Shaping a nanobody against a Bacteroidales polyketide cyclase family protein

A methionine sits on a helix of our target, beside loops that mix hydrophobic and polar side chains. The target is a Bacteroidales protein of the polyketide cyclase / dehydrase and lipid transport family, and the binder is a nanobody of 118 residues. None of these designs has been made or tested; structures and binding effects alike are predictions.

Target sequence: MSTFKSDERSISASLATVYGRLSDTEGLQRLADGIPAELKEKADIRIDGDNFTLSTPQVGDISFKVSKRVPNERIRLETTSSPLPFSIDIALSAENESETKIRVETKIELNPIIKPMISKPIQNMTDKFAEFLATIQY

Starting nanobody: QVQLVETGGGLVQAGGSLRLSCATSGFTFSANALGWYRQAPGKERELVASIFPGGAAAYADSVKGRFTISRDNAKNTISLEMNSLKPDDTAVYYCNILATSTGPKLNWGQGTQVTVSS

Numbering runs sequentially along each chain, without an antibody scheme. In the nanobody's CDR2 loop, F52 rests against target V59, P83 and L84, P53 against target P83, and A58 against that methionine, M117. Binder G54 shares a backbone hydrogen bond with target Q58. In CDR3, L98 meets target L84 and S101 hydrogen-bonds to target E109, while framework L47 lies against target I113. Every substitution is made in the best nanobody so far, which we call the baseline.

Problem 1. Does S50R+F52Y+A56V, all in CDR2, retain less predicted affinity than the baseline?

Solution. Yes, it retains less. S50 has no steady contact and A56 only grazes target Q58, but F52 covers a hydrophobic patch where a tyrosine hydroxyl may be unwelcome. The variant cannot be placed reliably, so that remains an inference.

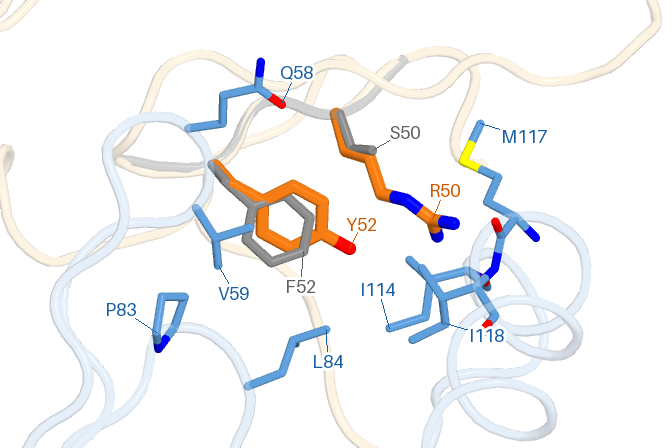
F52Y+S50R overlaid on the baseline pose near target V59, P83, L84 and M117, with old side chains gray, new ones orange and target residues blue. Here and below, any dashes link polar atoms that lie close in one sampled model; the text follows the consensus of the predictions, so the two can differ.

Problem 2. If we introduce P53T+L98Y+T100S, does predicted binding go down?

Solution. Yes, it drops. Nonpolar side chains touching target P83 and L84 become more polar, which may cost packing, while T100 only brushes target E109. No dependable model emerges to separate these effects.

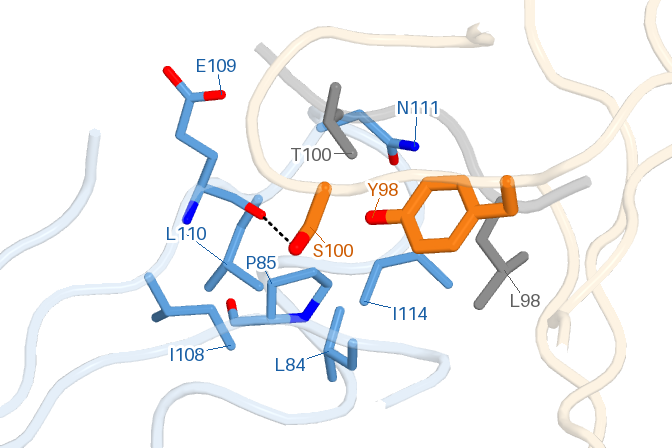
L98Y+T100S near target L84, E109 and N111.

Problem 3. After F52I+Y59V, is binding expected to weaken?

Solution. Yes, it weakens, and the binding geometry is uncertain. Binder Y59 has no steady contact, so suspicion falls on the loss of the F52 ring from target V59, P83 and L84, though nothing isolates it.

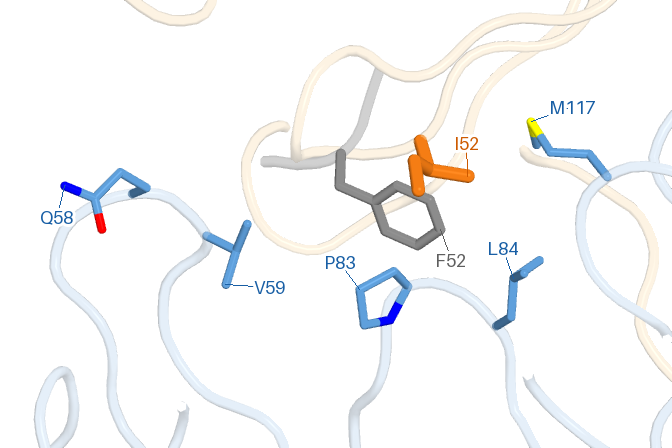
F52I beside target V59, P83 and L84.

Problem 4. Does A33L+G54I retain less computed affinity?

Solution. Yes, it retains less, with no trustworthy pose. In the baseline, A33 of CDR1 grazes target P83 and G54 bonds to the backbone of target Q58. Larger residues may crowd these spots or alter the loops.

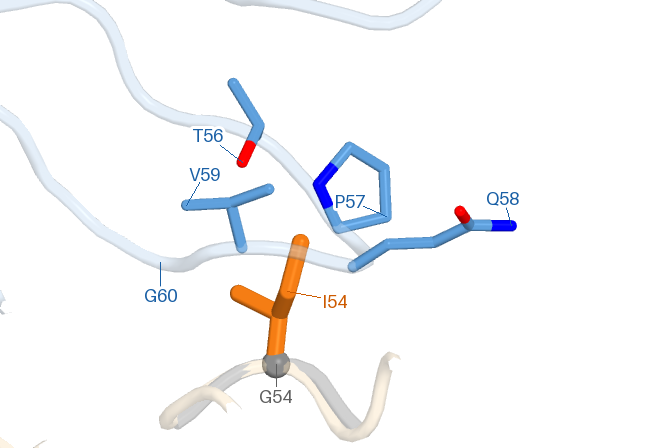
G54I overlaid on the baseline pose, by target P57, Q58 and V59.

Problem 5. If we introduce P53L+Y59F, does modelled binding fall?

Solution. Yes, it falls, and the complex is poorly defined. Binder Y59 lacks a steady partner, whereas P53 lies against target P83. Proline restricts the backbone, so leucine may loosen the CDR2 turn.

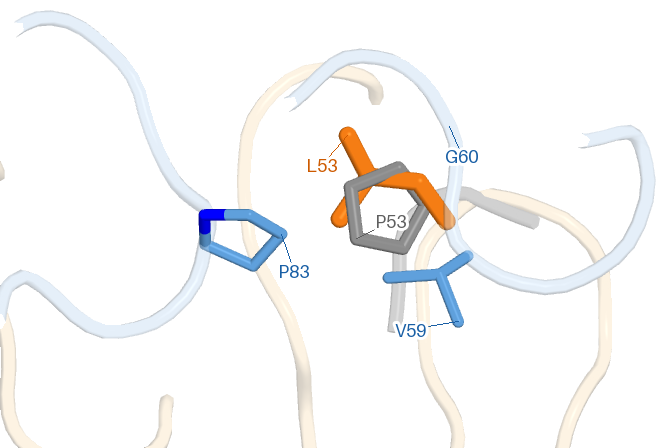
P53L near target V59, G60 and P83.

Problem 6. After G55S+T100S, is predicted binding going down?

Solution. No, it goes up instead, and both substitutions enter the baseline. Where G55 only skims target Q58, S55 forms backbone hydrogen bonds with target P57 and Q58. Position 100 gives up its faint touch on target E109, while framework Y37 and L47 gain contact with target I114 and M117, respectively. Serine is less flexible than glycine and may steady CDR2, but the credit belongs to the pair.

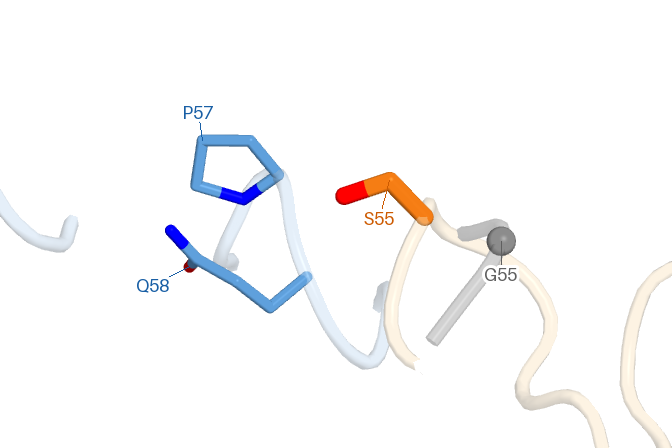
G55S beside target P57 and Q58.

Problem 7. Does L34M+A58L+S101Y retain less predicted affinity than this baseline?

Solution. No, it holds far more, and all three carry forward. Binder A58 reaches only target M117, whereas L58 also reaches target P121, plausibly burying more of the nonpolar helix surface. In CDR1, position 34 has no steady contact before or after. S101, by now without a steady partner, becomes a tyrosine that brushes target E109 and N111, and binder L98 loses a contact with target I114. L58 is the likeliest contributor, though it is not tested alone.

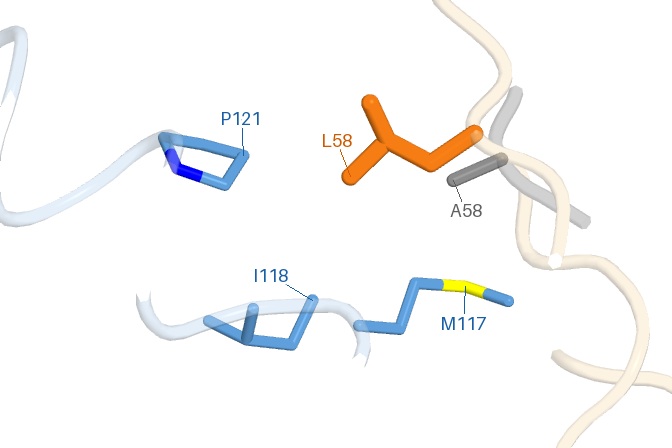
A58L with target M117, I118 and P121.

Problem 8. If we introduce L98R+S100A+Y101L in CDR3, does computed binding go down?

Solution. Yes, it drops sharply, leaving no reliable pose. In the baseline, L98 lies on target L84, S100 rests on target E109 and hydrogen-bonds to target N111, and Y101 makes only light contact. A charged arginine facing leucine is a plausible culprit.

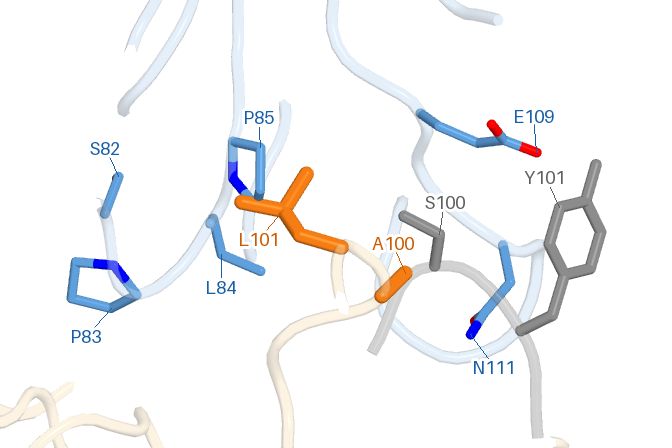
Y101L+S100A overlaid on the baseline pose, near target L84, E109 and N111.

Problem 9. After S50Q+G54L, is binding expected to decline?

Solution. Yes, greatly. Position 50 trades a light touch on target M117 for a hydrogen bond to target N111, and L54 presses on target P57, Q58 and G60, which glycine only skims. But the nanobody shifts. Binder A33, L47 and A60 gain target P83, N111 and I113, respectively, while Y37 leaves target I113 and L47 leaves target I114 and M117. The new contacts apparently cannot repay that lost hydrophobic packing.

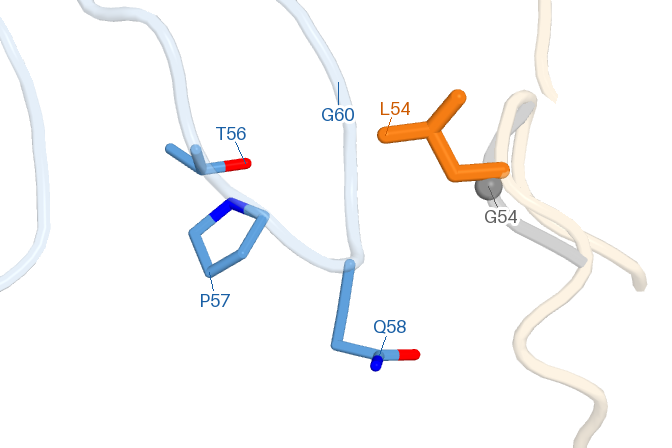
G54L by target P57, Q58 and G60, with the baseline nanobody overlaid on the new pose.

Problem 10. Does S55G+A56S+Y101S retain less modelled affinity?

Solution. Yes, it retains less. Positions 55 and 56 keep their backbone bonds to target Q58, and S101 even gains a hydrogen bond to target N111. The contacts do not explain this loss.

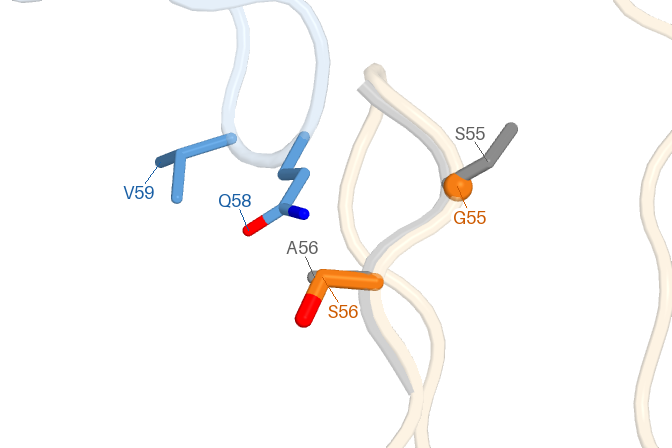
A56S+S55G beside target Q58 and V59.

Problem 11. If we introduce G54M+S100N, does predicted binding fall?

Solution. Yes, it falls, although M54 settles against target P57 and Q58 and binder L98 regains target I114. N100 hydrogen-bonds to target N111 but lacks serine's backbone pairing there and its contact with target E109. Either that loss or the replacement of glycine could be responsible.

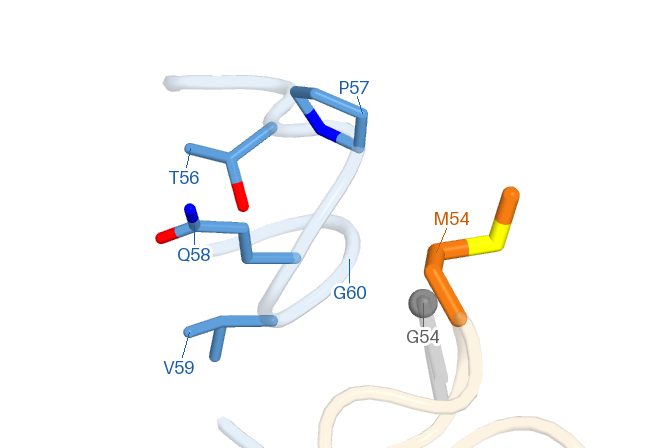
G54M near target P57, Q58 and V59.

Problem 12. After L58F+Y59R, is computed binding going down?

Solution. Yes, it goes down. F58 meets target M117 and P121 as leucine does, and position 59 still grazes M117. Binder S55 and L98 even gain contacts with target P57 and I114, so the contacts offer no clear cause.

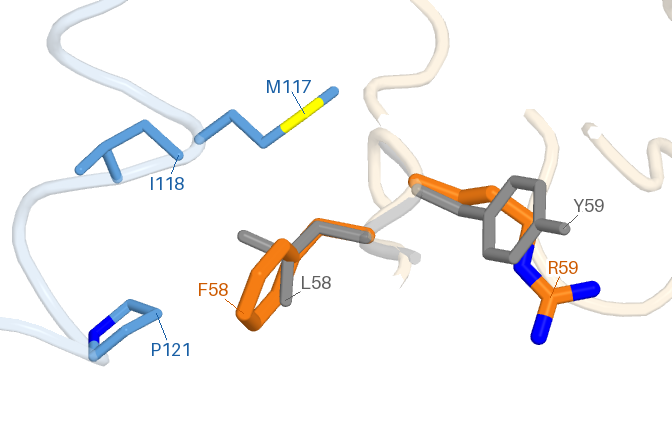
L58F+Y59R with target M117, I118 and P121.

Problem 13. Does A33D+Y59F retain less predicted affinity?

Solution. Yes, far less, and the variant finds no convincing placement. A33 and Y59 lightly touch target P83 and M117, respectively. Aspartate would bring a charge to the edge of a hydrophobic patch, but Y59F also appears in trial 5 and cannot be cleared.

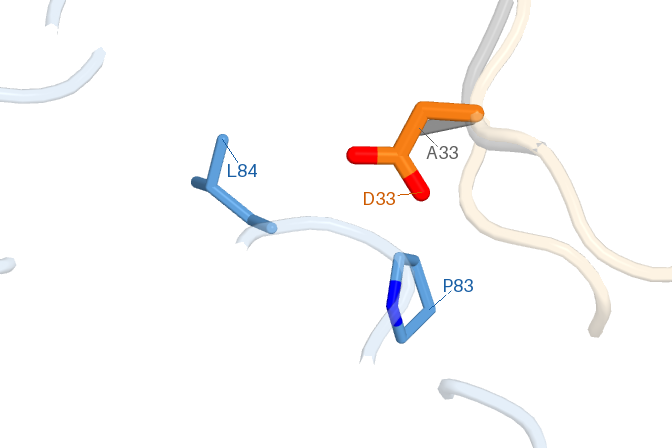
A33D near target P83 and L84.

Problem 14. If we introduce L98P+T102V, does modelled binding go down?

Solution. Yes, it drops steeply, and the pose is uncertain. T102 only brushes target N111 and I113. Proline at 98 removes the leucine lying on target L84 and may distort CDR3, which seems the likelier cause.

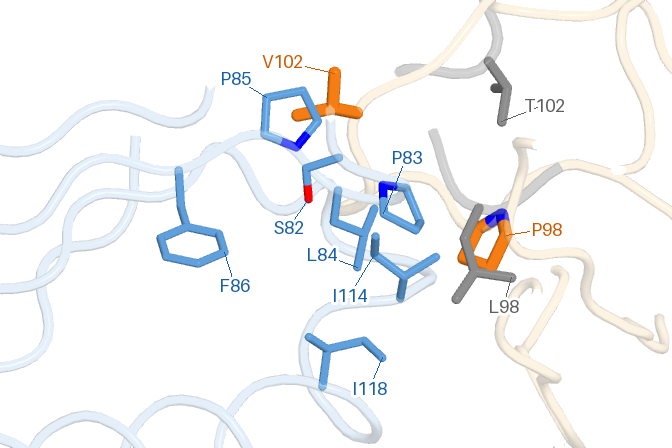
T102V+L98P overlaid on the baseline pose, near target L84, P85 and I114.

Problem 15. After A56L+T102P, is binding expected to weaken?

Solution. No, it strengthens instead, and both substitutions are kept. L56 preserves alanine's backbone bond and packing with target Q58 and extends to target V59, a suitable nonpolar partner. P102 gives up threonine's light touches on target N111 and I113. Elsewhere, binder S55 gains hydrogen bonds to the backbone of target P57, and L98 regains target I114. Added burial, a stiffer CDR3 or both may account for the gain.

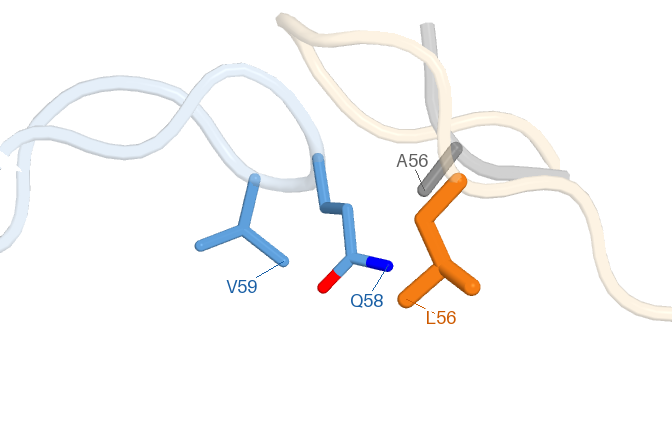
A56L beside target Q58 and V59.

The best design overall is therefore L34M+G55S+A56L+A58L+T100S+S101Y+T102P. It is predicted to bind far better than the start, and its interface is modelled with confidence.

Final nanobody: QVQLVETGGGLVQAGGSLRLSCATSGFTFSANAMGWYRQAPGKERELVASIFPGSLALYADSVKGRFTISRDNAKNTISLEMNSLKPDDTAVYYCNILASYPGPKLNWGQGTQVTVSS

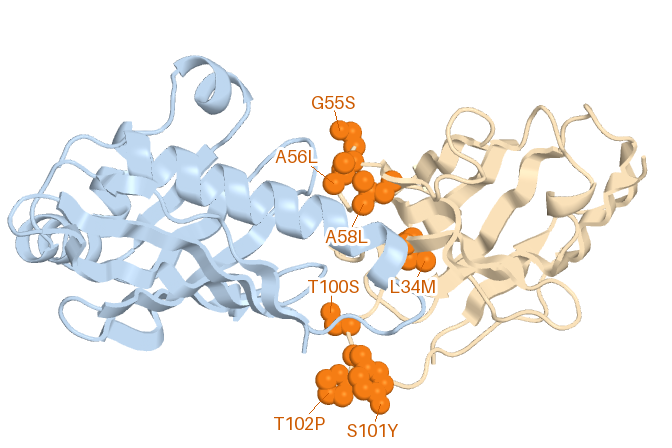
The final complex, with the target pale blue, the nanobody pale orange and side chains that differ from the start as orange spheres.

What, then, does this target want? The predictions favor hydrophobic packing bordered by backbone hydrogen bonds. In CDR2, they favor phenylalanine at 52 and proline at 53 over the patch formed by target V59, P83 and L84. Serine at 55 and leucine at 56 follow the target loop from P57 to V59, and leucine at 58 spans target M117 and P121. Framework Y37 and L47, with L98 of CDR3, supply nonpolar surface for target I113, I114 and M117. At the polar edge, the small A99 and S100 hydrogen-bond to target N111 and E109, with the ring of Y101 against E109.

The predictions disfavor variants that put bulk at binder positions 50 or 54, put charge at 33 or 98, or replace F52, P53 or L98. Because the substitutions come in groups, these preferences are inferences about each position. Extra contacts alone do not ensure better predicted binding, especially when the framework is drawn off its hydrophobic partners.